The target is a bacterial AMP nucleosidase.

Target sequence: MKSFTYFSGAHSGNKPEYLEAARKVGTYLGQKGCFTKYGGSRTGLMGEFCFSYLKAQKEHSNSGKIVGILPQKYFSVNNPDKIGIEYIVTETLSERKNLLIKDVDAFLVMPGGTGTMDEIYEIIETDYLPADRDPTIKDYSIRPIFILNLFGYYDSTKAQLDHMITEGFLIPKKVESLFFYDTIEDYIAALDRFLES

Starting nanobody, numbered sequentially along the chain: DVQLVESGGGVVQPGGSLRLSCVASGYFFSLYDMGWYRQAPGKEREKVAHISALGSTNYADSAKGRFTISRDESKNTVYLQMNSLRPEDTAAYYCRARGGYRGPEYWGQGTLVTVSS

Predicted starting complex, target first:
Amino acid sequence: MKSFTYFSGAHSGNKPEYLEAARKVGTYLGQKGCFTKYGGSRTGLMGEFCFSYLKAQKEHSNSGKIVGILPQKYFSVNNPDKIGIEYIVTETLSERKNLLIKDVDAFLVMPGGTGTMDEIYEIIETDYLPADRDPTIKDYSIRPIFILNLFGYYDSTKAQLDHMITEGFLIPKKVESLFFYDTIEDYIAALDRFLES
Amino acid sequence: DVQLVESGGGVVQPGGSLRLSCVASGYFFSLYDMGWYRQAPGKEREKVAHISALGSTNYADSAKGRFTISRDESKNTVYLQMNSLRPEDTAAYYCRARGGYRGPEYWGQGTLVTVSS
């Protein structure tokens, strides 16, 4: 069974469809029982994802697990003892990001702020670093990044990436792991196919 | 790294059938758009058939009604079933894969199809 890390904003956004999408993805992964990491927040899209995962996992009685990873200074604010999931508590945000990125098969990206963008770019750089330093290295692993582009939310990100490529600061191969989907239906269909492989 | 290996080409008489196979190896077969292209001697390479990662198909006018593209996720394989073959279908046939945002296109080495009596 494939494992995932979920990234999104801790806020709800300005449209109910953002929360609904997080709920649908959380329900989907909880039904499948995929091991899942996330940022540990109880609010916004992150909270909705986690609660929907847990509800679906319990309804299907599978061995699925969701783990929250958050820094010590935010631990009491998110009140994690009341959610009933495992938490990994870190001293720094850098440690949190490292643990969120390591040892998973793929990434789920929903709408979010600059923290979400930081995480996306860290994955890209981490997965391609061996090939960047030594172009003779052919056996490196890249992991798919599934990005929900609901209401064109990430269109400006695409435009920036295109500009980097046009100006010669980014080669297209470094972003081949980014998969954008405009609807939650297409997003989940893509996850379904990834799980079948 | 993505590698594509075509097979199933050969010599067939007009009106015959062939099935081409393309076995993919690499990261994201289930997420790739796949396609078949062909190049006849002295001509430019042209699209024959396309199948998206989500299963949507599209065909060149010359292939509609005669050719069928399909994919088998369990075998990482794309097929082109070619029926009612004609001499003008004679070409090298190439498998193509393209996945993530602005990522590279991957091509097989090709398999030769000859339709002649």

All structures here are computed models, and the binding outcomes are predictions drawn from them rather than measurements.

## Design 1: G100->A

The edit G100->A adds a methyl group in the binder's CDR3, where the glycine makes a backbone-to-backbone hydrogen bond with target E176. The modeled complex suggests that this greatly loosens binding relative to the starting design.

The variant has no reliable placement on the target, so there are no new contacts to read. Alanine can make the same backbone bond, which suggests that the loop either has no room for a side chain or needs a conformation that only glycine adopts easily. The starting sequence remains the working design.

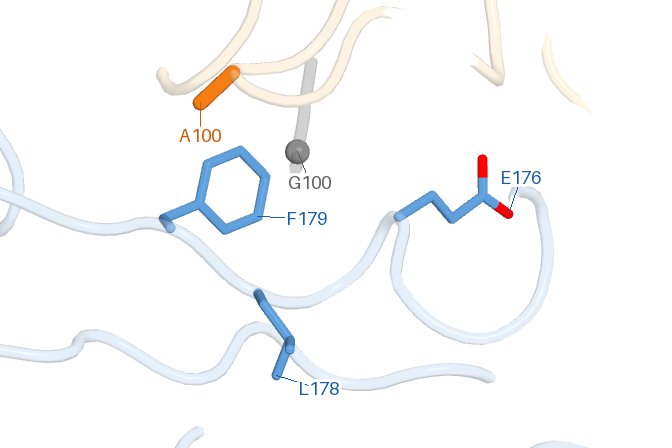
G100->A, laid onto the earlier design's pose near target E176, L178 and F179, with the old side chain in gray, the new one in orange and target residues in blue. Dashes in these pictures mark polar contacts in a single prediction; the text follows the consensus of the predictions, so the two can differ.

## Design 2: A53->Y

In the binder's CDR2, A53 hydrogen-bonds through its backbone to target R193. The edit is A53->Y, and the predicted result is weaker binding.

The tyrosine keeps that bond, lies against target Y181 and A190, and adds a hydrogen bond to the backbone of target D186. Elsewhere, binder L31, L54 and P104 lose contact with target P144, D186 and E176, respectively. The ring probably earns its local contacts by nudging the rest of the binder out of place. Alanine stays.

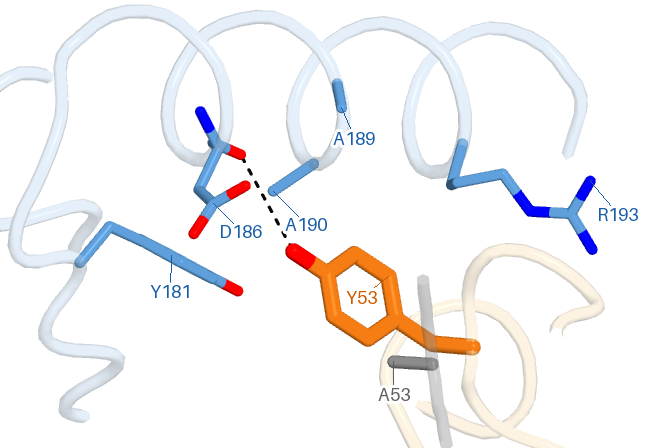
A53->Y, with target Y181, D186, A190 and R193.

## Design 3: F28->E

Next is F28->E in CDR1, where the binder's phenylalanine rests against target I142, R143, P144 and F179. The computed verdict is a large loss.

No convincing bound arrangement emerges. Although target R143 might seem a partner for glutamate, the patch is mostly nonpolar. The edit likely gives up a broad hydrophobic contact and asks a carboxylate to shed water with little in return. F28 is retained.

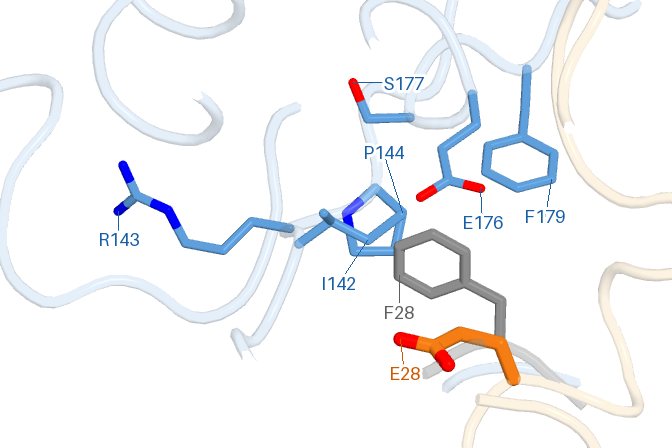
F28->E, with target I142, R143, P144 and F179.

## Design 4: L54->D

Binder L54, in CDR2, lies against target D186 and A189. Modeling suggests that with L54->D the binder gains affinity.

The aspartate gives up the leucine's contacts and only grazes target R193, while binder S30 picks up a backbone hydrogen bond to that arginine. A negative charge near R193 may help, as may removing a greasy side chain from beside the charged target D186. No salt bridge appears, though, and the contacts explain the gain only in part. This becomes the working design.

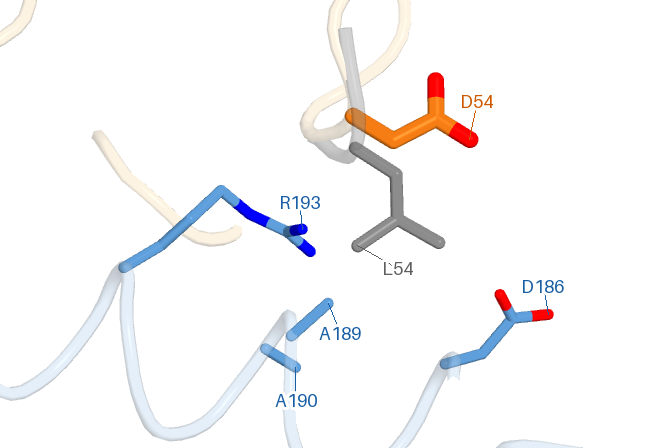
L54->D, with target D186, A189, A190 and R193.

## Design 5: L31->Y and Y106->N

Two binder edits come together, L31->Y in CDR1 and Y106->N in CDR3. The leucine sits among target P144, F146, F179, A190 and F194, and the tyrosine hydrogen-bonds to target K173 and E176. In the model, the pair loosens binding sharply.

The binder no longer settles into a trustworthy position. Tyrosine may be too large and polar for the leucine's hydrophobic pocket, and asparagine may be too short to reach the charged pair. Either could be responsible, and neither edit is kept.

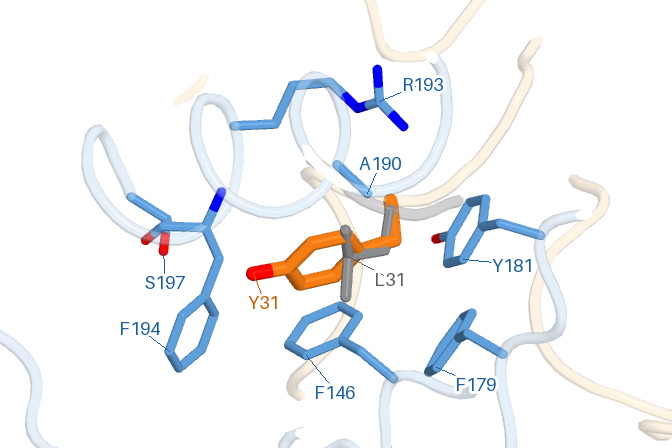
L31->Y, with target F146, F179, A190 and F194.

## Design 6: S30->P and P104->A

The binder is changed by S30->P in CDR1 and P104->A in CDR3. S30 lies against target R193 and hydrogen-bonds with it, while P104 touches target K173 and E176. Binding is predicted to improve.

P30 keeps a backbone hydrogen bond to target R193 and extends its packing to F194 and S197, while A104 touches only E176. Binder framework residue N76 gains a hydrogen bond to target S197. In CDR3, binder Y101 gains contact with target V175 but loses its packing on D162 and its bond to the K158 backbone, and binder G100 loses its bond to target E176.

Proline may stiffen CDR1 in a useful shape while alanine lets CDR3 resettle, but the credit cannot be divided. Both edits enter the working design.

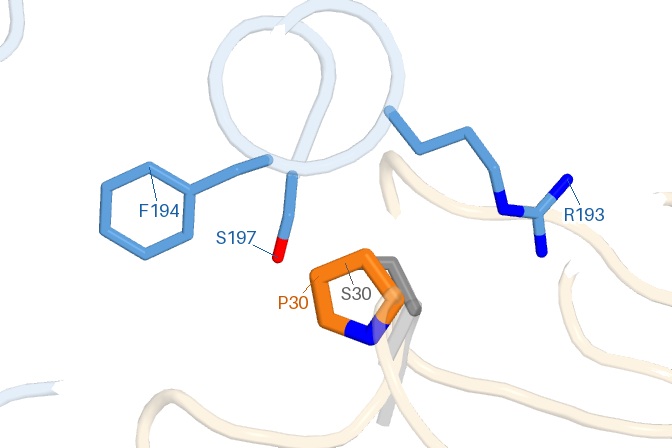
S30->P, with target R193, F194 and S197.

## Design 7: G26->A and Y106->D

This design pairs G26->A in the binder's CDR1 with Y106->D in CDR3. The glycine only brushes target Y140, and the tyrosine hydrogen-bonds to target E176. The predicted verdict is a heavy loss.

The model finds no dependable way to dock this variant. Aspartate would replace a hydrogen-bond donor with a negative charge near target E176, and both designs that remove Y106 fare badly. Each carries a second edit, however, and here CDR1 may also need glycine's flexibility. Both edits are dropped.

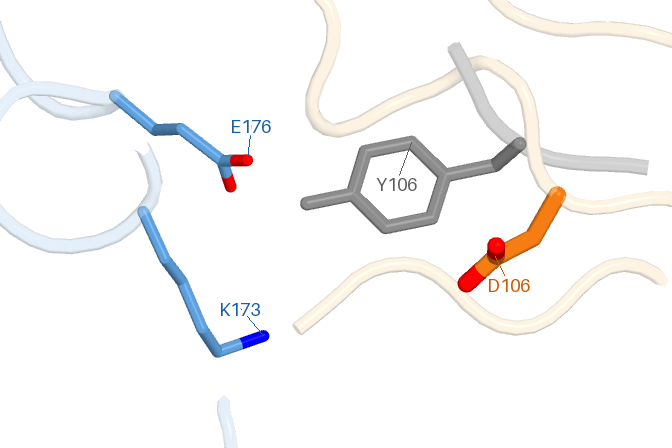
Y106->D, laid onto the earlier design's pose, with target K173 and E176.

## Design 8: L31->I

Binder L31 now contacts target P144, F146, F179 and A190, and L31->I swaps it for its isomer. Modeling suggests that the binder loses much of its affinity.

No credible complex is obtained. Size and hydrophobicity are essentially unchanged, so shape is the likely cause: isoleucine branches next to the backbone, which may crowd the loop and leave the pocket poorly filled. A pocket this selective could also reject the tyrosine of design 5. Leucine stays.

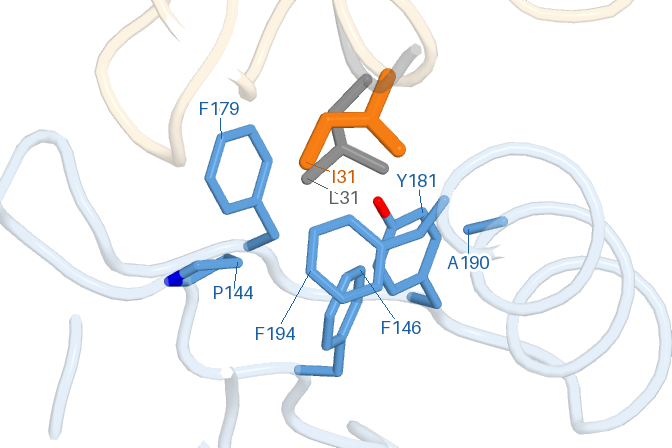
L31->I, with target P144, F146, F179 and A190.

## Design 9: P30->F

The edit P30->F replaces the binder proline that lies against target R193, F194 and S197 and makes a backbone hydrogen bond to R193. The modeled complex points to much looser binding.

Phenylalanine touches the same residues and reaches target F146 too, but the backbone bond is gone. Binder L31 also loses target P144, and binder N76 loses its bond to target S197. Serine and proline both allow the R193 bond, so the site seems to suit a compact residue. The working design keeps P30.

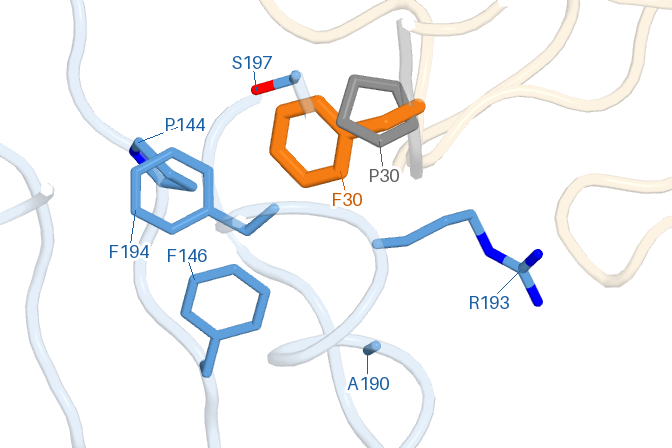
P30->F, with target F146, R193, F194 and S197.

## Design 10: Y101->W

Binder Y101, in CDR3, nestles among target K158, L161, V175, L178 and F180. It hydrogen-bonds to target D162 and pairs backbone to backbone with L178. The edit is Y101->W, and the prediction is severely impaired binding.

Tryptophan occupies much the same site but makes neither hydrogen bond and loses target V175. Binder N76 and A104 also lose their contacts with target S197 and E176. The larger ring lacks a hydroxyl for D162 and probably pushes the backbone away from the L178 strand. Tyrosine is retained.

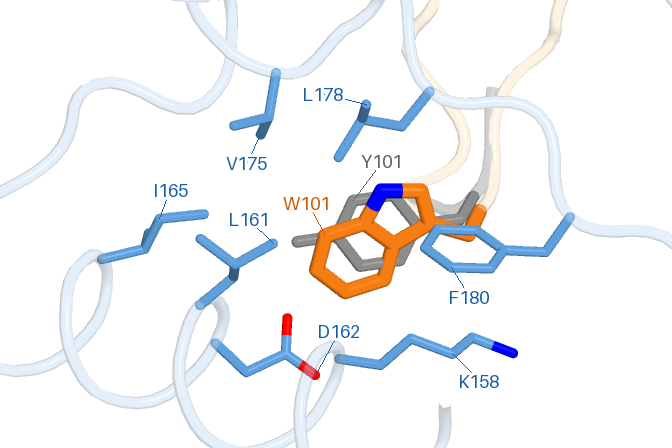
Y101->W, with target K158, L161, D162, V175, L178 and F180.

## Design 11: Y27->W

Here the edit is Y27->W in the binder's CDR1, where the tyrosine lightly touches target D105, Y140, S141, I142, P144 and F194. The computed verdict is a loss.

Tryptophan settles against target F194 alone, and the bond from binder N76 to target S197 disappears. The tyrosine's light contacts may add up to more than one firmer contact, or the wider ring may shift the loop. The edit is not carried forward.

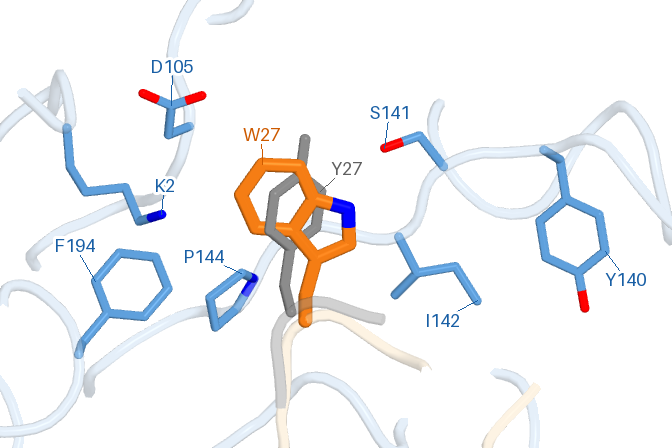
Y27->W, with target D105, Y140, I142, P144 and F194.

## Design 12: G26->Y and F28->M

Both edits, G26->Y and F28->M, fall in the binder's CDR1. G26 skims target Y140, and F28 lies against target I142, P144, S177 and F179. Modeling suggests that the binder loses a great deal of affinity.

Y26 finds no lasting partner, and M28 keeps the phenylalanine's contacts except target I142. Binder D1 now touches target Y140, while binder N76 loses its bond to target S197. As with design 3, position 28 may need a broad, flat ring, but losing the glycine could matter as well. The working design is unchanged.

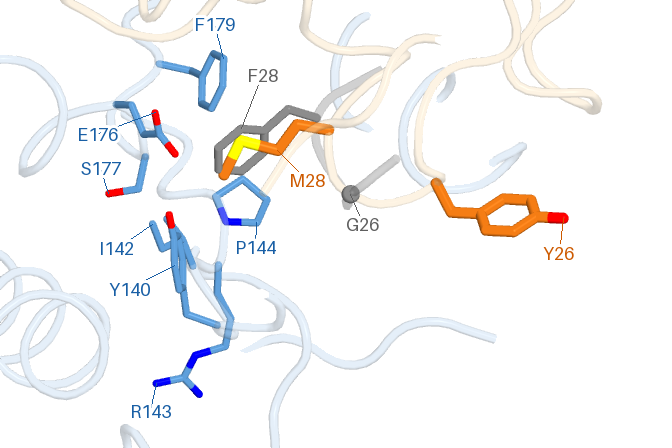
F28->M and G26->Y, with target Y140, I142, P144, S177 and F179.

## Design 13: A53->S

The edit A53->S adds a hydroxyl to the CDR2 alanine whose backbone hydrogen-bonds to target R193. The modeled complex suggests looser binding.

Serine preserves that bond and adds another to R193, so the contacts do not explain the loss. The new bond may not repay the cost of taking the hydroxyl out of water. Both replacements for binder A53 add a hydrogen bond and fare worse, so alanine stays.

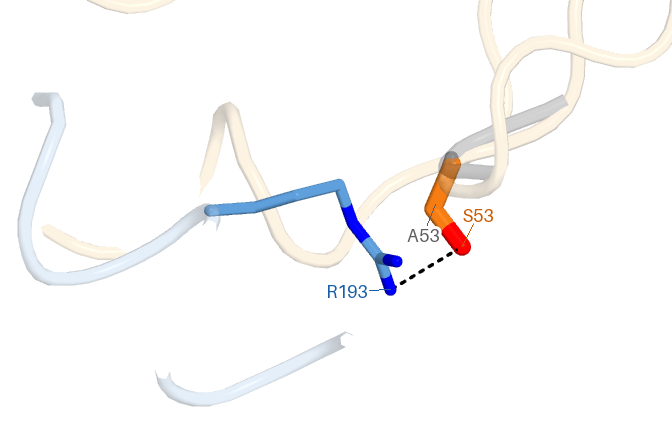
A53->S, with target R193.

## Design 14: G100->M

Binder G100 now has only glancing contact with target E176, L178 and F179. It is changed by G100->M, and binding is predicted to suffer greatly.

As with alanine, the model cannot place the binder with any confidence. The working design has already lost the E176 backbone bond, so that bond is unlikely to be why glycine matters. Tight space or backbone geometry next to binder Y101 would account for both results. G100 is kept.

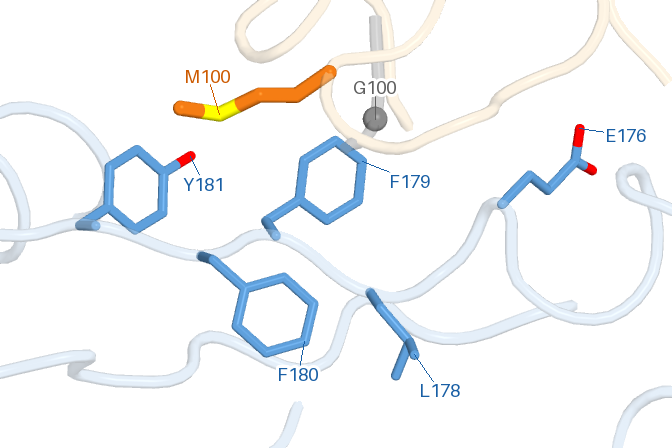
G100->M, with target E176, L178, F179 and F180.

## Design 15: Y32->M

Binder Y32, in CDR1, rests on target F179, and the edit is Y32->M. The predicted verdict is a gain.

Methionine keeps the F179 contact. The only change noted elsewhere brings binder D1 close to target E176, a pairing of like charges that should not help, so the contacts leave the gain unexplained. A flexible nonpolar chain may simply fit the ring more comfortably. The edit joins the working design.

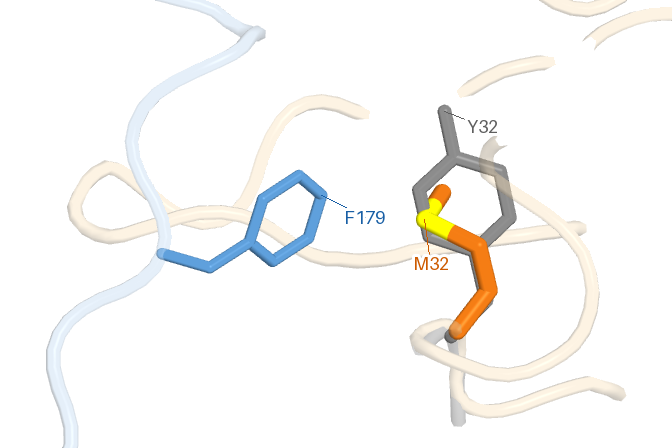
Y32->M, with target F179.

## What the target wants

Design 15 is the best overall. It carries S30->P, Y32->M, L54->D and P104->A, has a confidently modeled interface, and is predicted to bind far better than the starting nanobody.

Final sequence: DVQLVESGGGVVQPGGSLRLSCVASGYFFPLMDMGWYRQAPGKEREKVAHISADGSTNYADSAKGRFTISRDESKNTVYLQMNSLRPEDTAAYYCRARGGYRGAEYWGQGTLVTVSS

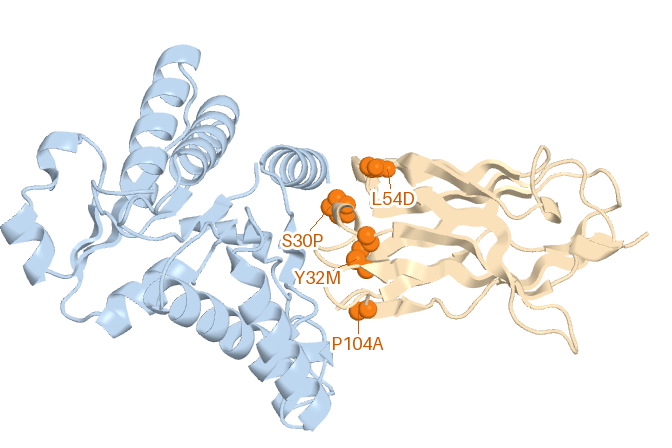
The whole final complex, with the target in pale blue, the binder in pale orange and the side chains that differ from the start as orange spheres.

The predictions favor closely fitted hydrophobic residues in CDR1 over the target surface around P144, F146, F179 and F194: phenylalanine at binder position 28, leucine at 31 and methionine at 32. Tyrosine is preferred to tryptophan at 27, and in the final model it hydrogen-bonds to target D105. Around target R193, the models favor compact binder residues, with proline at 30 (introduced together with A104), alanine at 53 and aspartate rather than leucine at 54.

In CDR3, they favor glycine at 100 and tyrosine at 101, whose ring, hydroxyl and backbone all engage the target. Binder R102 forms a salt bridge with target D162 but is never varied. Binder G26 and Y106 look worth keeping, although neither is edited alone.

The predictions argue against a side chain at binder position 100, a negative charge at 28, branching next to the backbone at 31, and larger rings at 27, 30, 53 or 101. An extra local contact is a poor guide on this target, because it often comes at the expense of the fit elsewhere.